The target is a putative sortase from the Terrabacteria group, and the binder is a minibinder of 68 residues.

Target sequence: MGLLLLVLPQLNQWRIGNRSEKNAAIAEEISAKDMQNNLHSKTIFDFDSIEEISTSGTWLSPEMIDPSLIIGRLYIPNIELNLTVFNGLSNSILHAGLGTMRPDLMMGKGNFPIAGHYSADPDILFGNLISVELGDKIYLTDNEKVYEYEVYETRSVDVTEGKWIKDAVAEEHGKPVISLMNCYYIDGQNSGDRYFVFGELVDTKDLADTDLDIK
Starting binder sequence: QLNSGQEFQLLSIDDQNALVAEHHADLRRIREEAEAAGLSEEEVRAVMRGVRRAFHRQIDREGAKVLQ

Folding the sequences together gives this model.
Amino acid sequence: MGLLLLVLPQLNQWRIGNRSEKNAAIAEEISAKDMQNNLHSKTIFDFDSIEEISTSGTWLSPEMIDPSLIIGRLYIPNIELNLTVFNGLSNSILHAGLGTMRPDLMMGKGNFPIAGHYSADPDILFGNLISVELGDKIYLTDNEKVYEYEVYETRSVDVTEGKWIKDAVAEEHGKPVISLMNCYYIDGQNSGDRYFVFGELVDTKDLADTDLDIK
Amino acid sequence: QLNSGQEFQLLSIDDQNALVAEHHADLRRIREEAEAAGLSEEEVRAVMRGVRRAFHRQIDREGAKVLQ
Repeated sequence: MGLLLLVLPQLNQWRIGNRSEKNAAIAEEISAKDMQNNLHSKTIFDFDSIEEISTSGTWLSPEMIDPSLIIGRLYIPNIELNLTVFNGLSNSILHAGLGTMRPDLMMGKGNFPIAGHYSADPDILFGNLISVELGDKIYLTDNEKVYEYEVYETRSVDVTEGKWIKDAVAEEHGKPVISLMNCYYIDGQNSGDRYFVFGELVDTKDLADTDLDIK
Repeated sequence: QLNSGQEFQLLSIDDQNALVAEHHADLRRIREEAEAAGLSEEEVRAVMRGVRRAFHRQIDREGAKVLQ
């Protein structure tokens, strides 16, 4: 029984989905003050350690991410995405949800870059990111405010490190931007290709004033 | 072998962008047809889940051809 679970891809994808749901439930209960403090805390941005999703990597990764890394929740209704955003980037973070891609971020200002894994099951992690369309809404919340973005560009690009995650993207666009990226890997190495979704900020509201189903 | 969808990235950037553009046109067309047929929001969401899943199967097939 246990060996069969390790070799069944469907169970592996179910475990990733279950892990994401557990962390999302915790994120709903984190105070806004704690999320805001967590965003400004030091963390690790370890691009070189990120590996493709694998059965062994999934089962060796912790099911629960340290709640002090939780900075927010991301909701994209048109692809039914609801995931936890963590401060920083590591293998364990990306097996449980989404990670930020550089320090010194502020929600609703500049370019806010978020990474997630591509998955063969489109309903987990950033598997459905390629189905996000122009005009789709992206909601980012720190449990106090909801930042509403509207998608204005999607594209696959050759990776040019640093270019697409810098504040210059927002400066050139003329509005605050959120950038959502998935990483592709070949043979456990970071390939070069990235898929990006860019959204522009269109509204900011108190969470209490929204009627969104962000659960 | 793997059902990760990693094979999509083996396509050229132009081919990736073309497949995604066609997919987005399909999403818009099918959503509009479902709404015009009077499907509820829940029914439209279920239809769109099917379209997204079909696309993932398509890009897995396209990537597998490159590996051959």

Nobody has measured binding for any of these designs; the structures and the outcomes alike are computed predictions.

The first round makes two substitutions in the starting design, Q9F and E35R. Binder Q9 sits on helix 1 and packs against target Y184, while binder E35, on helix 2, has no steady contact with the target. Should Q9F and E35R go into the affinity-maturation round?

Prediction: Yes; together they seem to boost binding. F9 now packs against target Y118, N182, Y184, D193 and Y195, whereas R35 still has no steady contact. A likely reason is that a large aromatic side chain suits a patch with several tyrosines, though the pair was tested together, so E35R may contribute too. Both substitutions are carried forward.

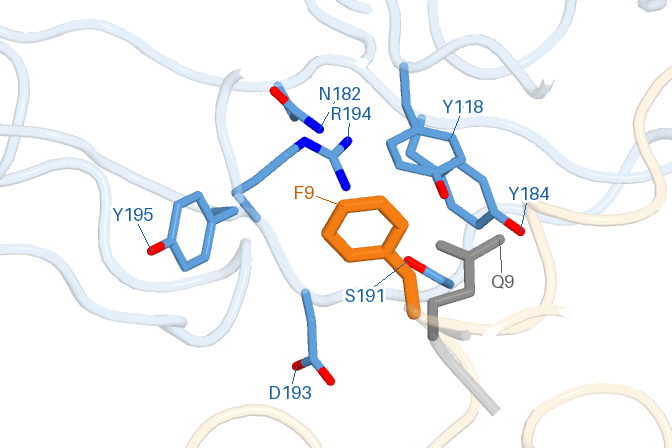
Close-up of Q9F, with the old side chain in gray, the new one in orange and target residues including Y118, Y184, D193 and Y195 in blue. Only one of the repeated predictions is pictured each time, with dashes for its possible hydrogen bonds; only those that persist from model to model count as bonds in the text.

The best design so far now carries F9 and R35. The next substitutions are L11S, in the loop after helix 1, and R45H, on helix 3. Binder L11 only grazes target D193, and binder R45 makes light contact with target E80. True or false: L11S plus R45H would boost the binder's affinity for the target.

Prediction: False; affinity goes down. S11 has no steady contact, and H45 only brushes target P77 and E80. Binder Q6 also loses a hydrogen bond to the backbone of target Y185. Histidine is usually less positively charged than arginine, so it probably answers the acidic E80 less well, but the two changes can't be separated. Both are dropped.

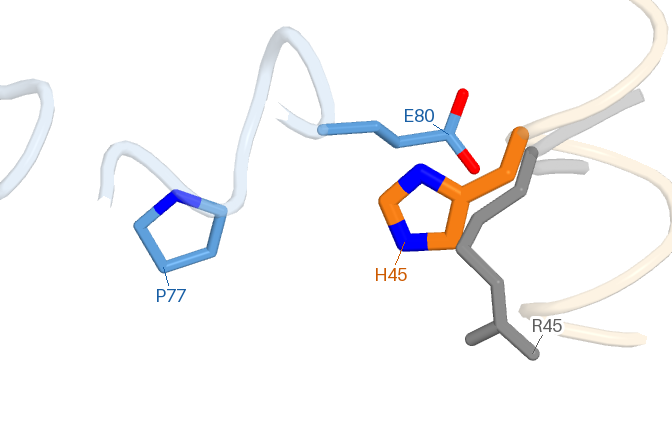
Close-up of R45H beside target residues P77 and E80.

Now try two arginines, each replaced by tyrosine: R28Y on helix 2 and R52Y on helix 3. Binder R28 lightly touches target E133. Binder R52 is busier: it hydrogen-bonds to the backbone of target N78, packs against I79 and S131, and forms a salt bridge with E80. I'd welcome your opinion on whether this pair pushes the affinity of the binder up or down.

Prediction: Down. Y28 keeps the same light touch on E133, while Y52 packs against target N128 and S131 but has no salt bridge. An uncharged tyrosine can't replace arginine's charge opposite E80, which probably matters here. The best design so far keeps both arginines.

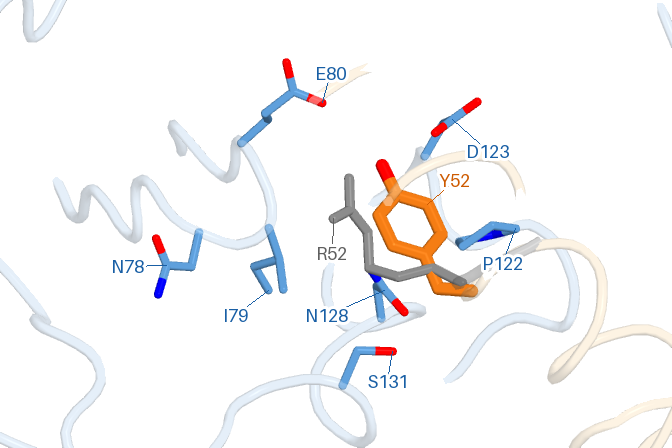
Close-up of R52Y among target residues N78, I79, E80, N128 and S131.

The same helix 3 position comes up again, this time as R52S, paired with G5F on helix 1. Binder R52 has the contacts just described, and binder G5 only skims target Y118 and A120. Is the G5F and R52S variant predicted to strengthen or weaken binding to the target?

Prediction: Predicted to weaken it, and by a large margin. S52 hydrogen-bonds to target N128 and S131, but the link to E80 is gone. F5 adds no more than light contact with Y118, A120 and Y184. Serine is short and neutral, so the lost charge pairing is again a plausible cause, although G5F could share the blame. Neither substitution is kept.

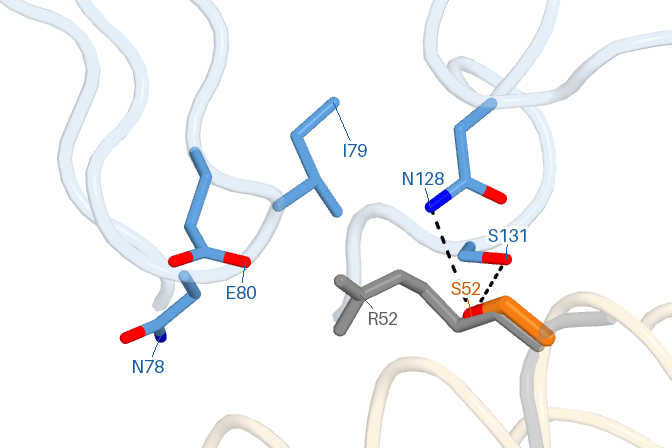
Close-up of R52S with target residues N78, I79, E80, N128 and S131.

Next come E7Y on helix 1 and N17S on helix 2. Binder E7 has no steady contact with the target, but the side chain of binder N17 hydrogen-bonds to the backbone of target S156. I'd be very thankful if you could tell me whether this variant loses or gains affinity relative to the best design so far.

Prediction: It gains affinity. That is hard to read from the two positions themselves: Y7 still has no steady contact, and S17 only grazes S156, so a hydrogen bond has been lost. Elsewhere, binder N3 now packs against target S119 and A120, and binder S4 against Y118. Whether those new contacts explain the gain is unclear, and neither substitution can be credited alone. Both are carried forward.

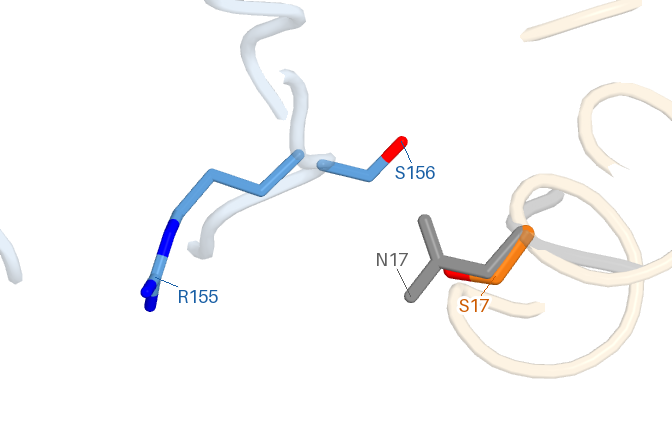
Close-up of N17S near target residues R155 and S156.

So the best design so far has F9, R35, Y7 and S17. If you have time, could you check for me whether N3G with L11A gives the target a stronger partner than that design? Binder N3, in the loop at the start of the chain, packs against target S119 and A120. Binder L11 still just grazes D193.

Prediction: No, a weaker one. G3 is left with only slight contact with target A120 and Y184, and A11 touches D193 as lightly as before. Glycine has no side chain to pack with, which fits the loss at position 3, but L11A may matter as well. The best design so far is unchanged.

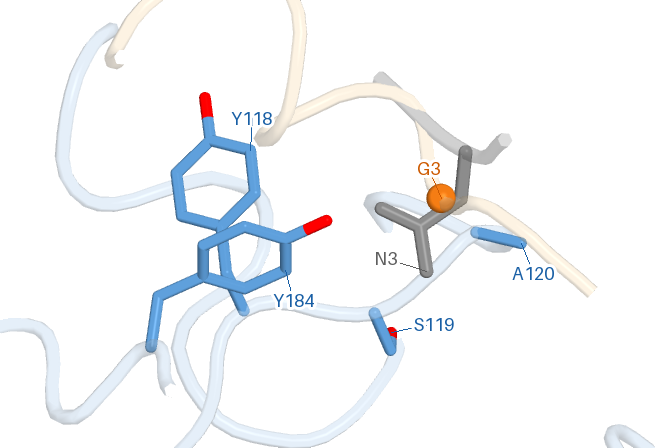
Close-up of N3G by target residues Y118, S119, A120 and Y184.

This round returns to position 9 with F9Q and adds E32D on helix 2. Binder F9 packs against target N182, Y184, D193, R194 and Y195; binder E32 has no steady contact. Should F9Q and E32D go into the affinity-maturation round?

Prediction: Optional; binding seems unaffected. Q9 packs against target Y184, G192 and D193, and its side chain hydrogen-bonds to the backbone of D193. That polar contact may make up for the lost aromatic surface. It also means the aromatic ring is not clearly essential in this context. D32 remains without steady contact, and the best design so far stays as it is.

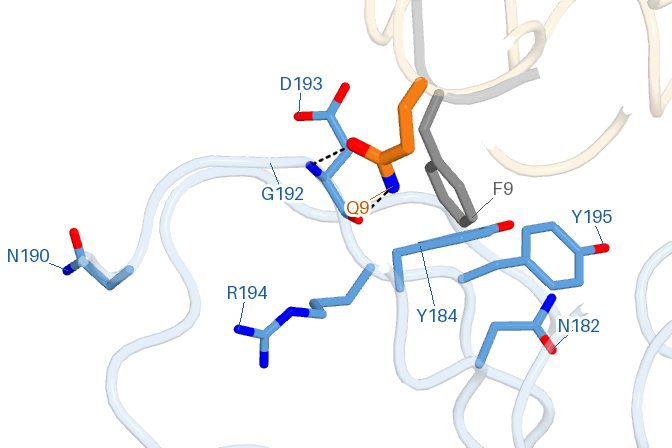
Close-up of F9Q with target residues N182, Y184, G192, D193, R194 and Y195.

Two threonines are next: S4T on helix 1 and R52T on helix 3. Binder S4 packs against target Y118. Binder R52 hydrogen-bonds to the backbone of N78, packs against I79, N128 and S131, and pairs with E80. True or false: this double substitution would boost the binder's affinity for the target.

Prediction: False; affinity goes down. T52 packs against target P122 instead, and T4 makes only slight contact with A120. As with the tyrosine and serine tried at position 52, a neutral side chain can't form the salt bridge with E80. S4T may add to the loss, and neither change is kept.

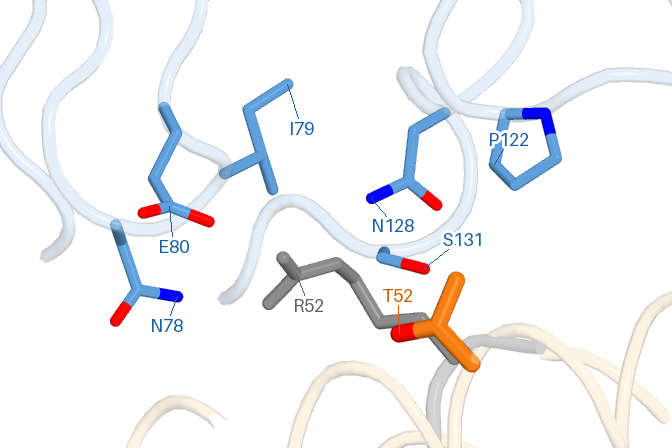
Close-up of R52T among target residues N78, I79, E80, P122, N128 and S131.

Consider N3V in the first loop, together with L10S on helix 1. Binder N3 packs against target S119 and A120, while binder L10 has no steady contact with the target. I'd welcome your opinion on whether the pair pushes the affinity of the binder up or down.

Prediction: Down. V3 has no steady contact, and S10 has none either. Binder S4 also stops packing against target Y118. Valine lacks asparagine's polar group and may suit this spot less well, while a polar serine may be a poor stand-in for the greasy L10. The round can't say which matters more, and both are dropped.

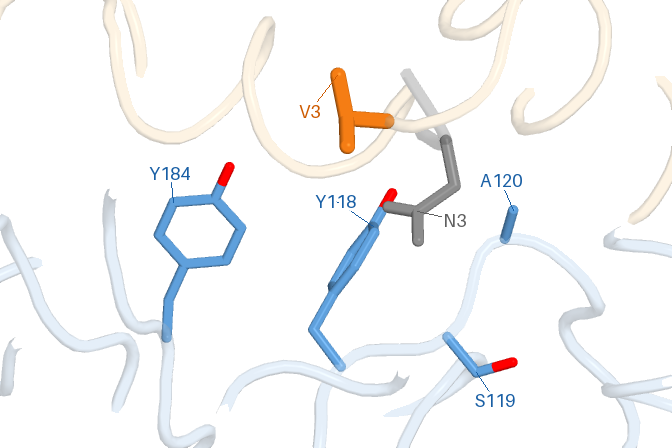
Close-up of N3V near target residues Y118, S119, A120 and Y184.

Now L10P on helix 1 meets L11Y in the loop beside it. Binder L10 has no steady contact, and binder L11 only grazes target D193. Is this variant predicted to strengthen or weaken binding to the target?

Prediction: Predicted to weaken it, severely. P10 gains no contact, and Y11 touches D193 as lightly as leucine did. Several neighbors let go: binder N3 no longer packs against S119, S4 against Y118, or F9 against D193. Proline tends to disrupt helices, so damage to helix 1 is a reasonable suspicion, though L11Y is not cleared. The best design so far stands.

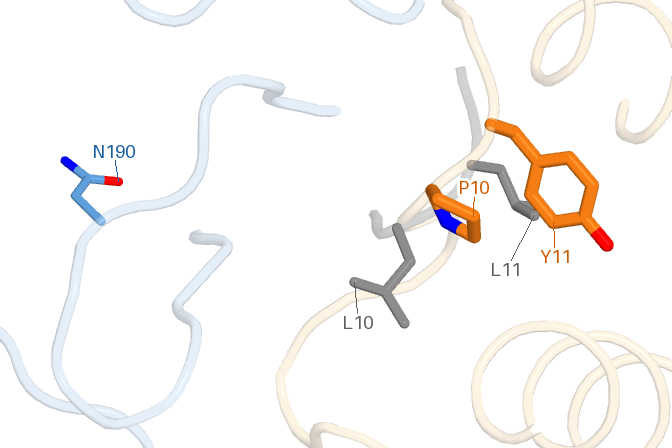
Close-up of L11Y and L10P, with target residue N190.

L10P appears once more, now beside H23Y on helix 2. Binder H23 hydrogen-bonds to target S131 and packs against it; binder L10 has no steady contact. I'd be very thankful if you could tell me whether this variant loses or gains affinity relative to the best design so far.

Prediction: It loses affinity, again by a large margin. Y23 keeps both kinds of contact with S131 and adds packing against I130, yet the whole binder shifts on the target, and N3 and S4 lose their packing. The local contacts at position 23 don't explain the drop. Proline's poor fit within a helix might, but H23Y can't be ruled out. Both are left behind.

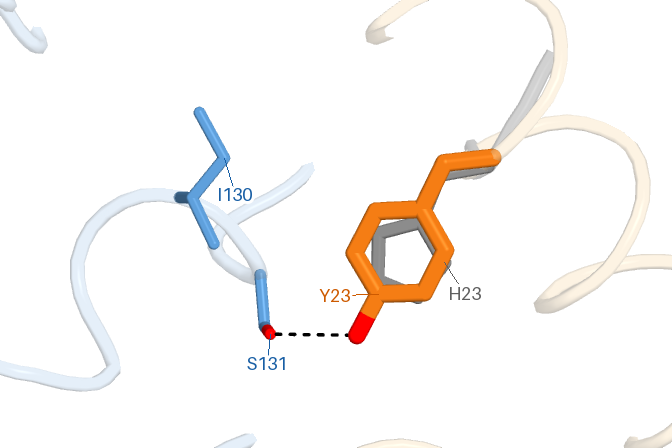
Close-up of H23Y beside target residues I130 and S131.

Here are gentler-looking swaps at familiar positions: N3S and L10A. Binder N3 packs against target S119 and A120, and binder L10 has no steady contact. If you have time, could you check for me whether this pair gives the target a stronger partner than the best design so far?

Prediction: No, an equivalent one. S3 keeps light contact with S119 and A120, and A10 still touches nothing steadily. Binder H56 loses its contacts with Y118, yet the prediction holds level. Serine is small and polar like asparagine, and alanine is nonpolar like leucine, which may be why both are tolerated. With no gain, the best design so far is kept.

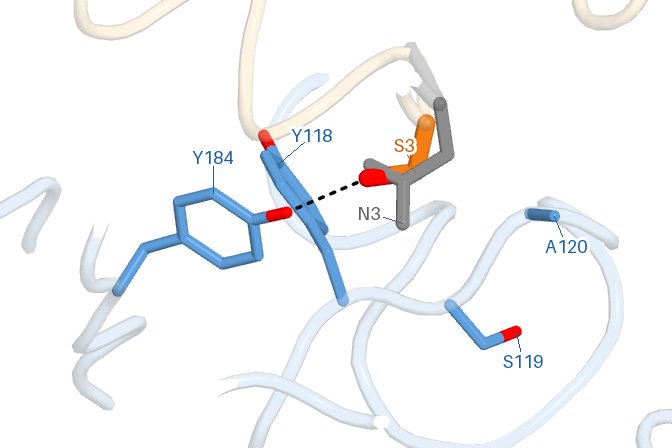
Close-up of N3S with target residues Y118, S119, A120 and Y184.

Should N3G and I13P go into the affinity-maturation round? Binder N3 has the contacts just given. Binder I13, on helix 2, packs against target S156, V157, D158 and D193.

Prediction: No; the pair seems to undermine binding. P13 packs against S156 and D193 only, and G3 now merely brushes target E52 and I53. Isoleucine offers a larger greasy surface than proline, which may explain the lost packing at position 13. Glycine at position 3 also accompanied a loss earlier, so the two effects stay entangled. Neither is carried forward.

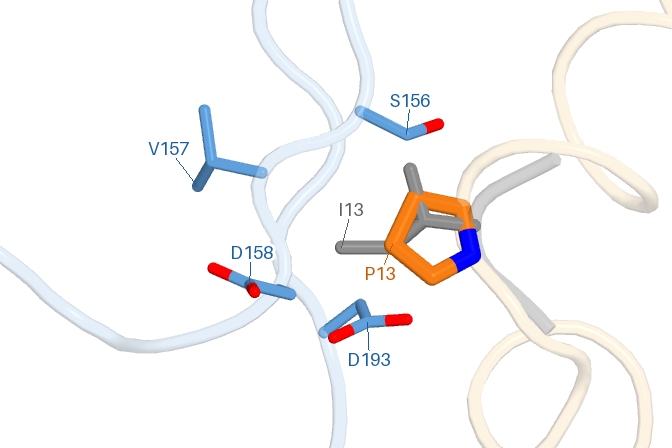
Close-up of I13P against target residues S156, V157, D158 and D193.

The next pair is L27E on helix 2 and H56S on helix 3. Binder L27 packs against target S131 and E133. Binder H56 hydrogen-bonds to Y118, N128 and the backbone of G127, and packs against Y118, P122 and I130. True or false: L27E plus H56S would boost the binder's affinity for the target.

Prediction: False; affinity goes down. E27 still packs against S131 but places a negative charge close to the negative E133, and S56 keeps only its packing against P122. Like charges repel, and serine is much smaller than histidine, so either change could plausibly hurt. Both are dropped.

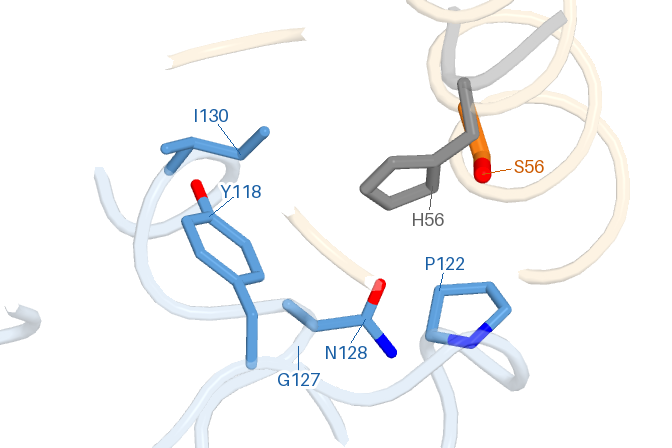
Close-up of H56S by target residues Y118, P122, G127, N128 and I130.

L10S returns with a new partner, L11H. Binder L10 has no steady contact, and binder L11 just grazes target D193. I'd welcome your opinion on whether this pair pushes the affinity of the binder up or down.

Prediction: Down. S10 and H11 leave those direct contacts essentially as they were, so they don't explain the result. Farther off, binder N3 stops packing against S119, F8 against I130 and R49 against E80. Putting polar side chains where two greasy ones stood may be unfavorable within the binder itself, but that is only a guess. The best design so far is unchanged.

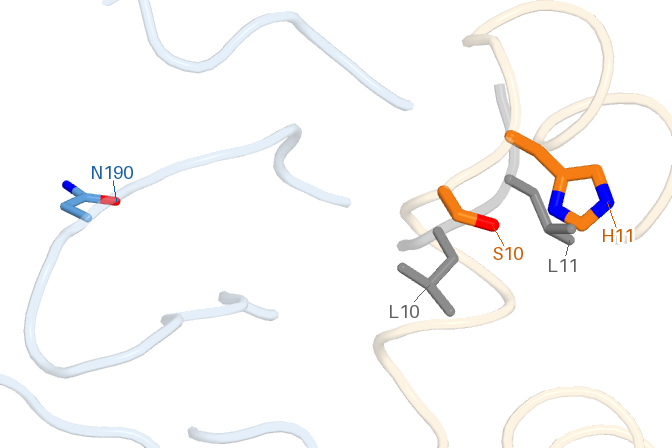
Close-up of L11H and L10S, with target residue N190.

Finally, S4D and F9N, both on helix 1. Binder S4 packs against target Y118, and binder F9 against N182, Y184, D193, R194 and Y195. Is this variant predicted to strengthen or weaken binding to the target?

Prediction: Predicted to weaken it. N9 packs only against Y184, and D4 makes just slight contact with target I53, Y118 and A120. Asparagine is smaller than phenylalanine and covers less of the patch, a likely part of the loss, though S4D may matter too. Neither is kept.

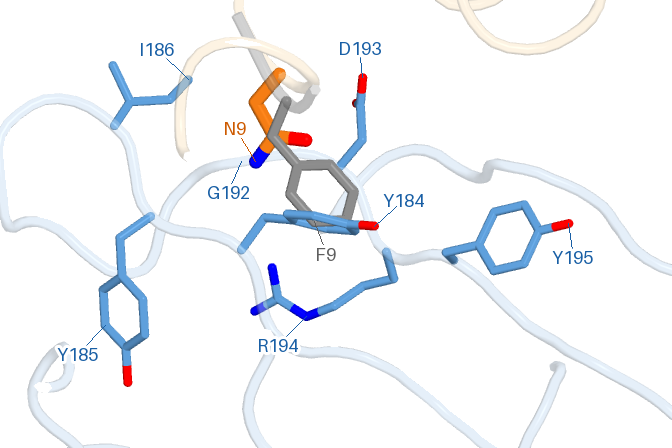
Close-up of F9N among target residues Y184, D193, R194 and Y195.

The best design overall is therefore the one carrying Q9F, E35R, E7Y and N17S, predicted to bind far better than the starting design.

Final binder sequence: QLNSGQYFFLLSIDDQSALVAEHHADLRRIREEARAAGLSEEEVRAVMRGVRRAFHRQIDREGAKVLQ

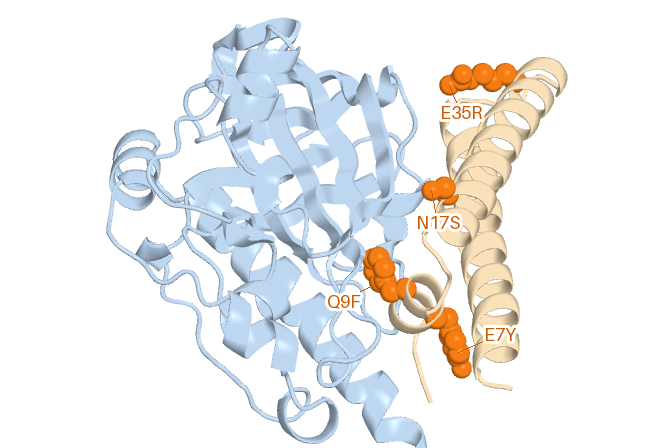
The whole final complex, with the target in pale blue, the binder in pale orange and the side chains that differ from the start as orange spheres.

What does this target want from a binder? On helix 3, the predictions favor positive charge facing the target's acidic residues: R52 and R49 pair with E80, and R53 with D123. Tyrosine, serine and threonine at position 52 all came with losses, always alongside another change. H56 also looks worth keeping, for its polar and packing contacts around Y118 and N128.

On helix 2, the modelled interface relies on greasy I13 against V157, polar Q16 and H23 at S156 and S131, and L27 and R31 near E133. Negative charge beside E133 is best avoided.

On helix 1, position 9 needs reach: phenylalanine and glutamine both serve, while asparagine came with a loss. At position 3, small polar residues look safer than glycine or valine. Position 10 hardly meets the target, yet proline there accompanied both of its large losses, and serine fared poorly twice; leucine or alanine is the safer choice. Every replacement tried at L11 came with a loss, so leucine is the cautious pick. Since the substitutions were tested in pairs, treat these as leanings, not rules.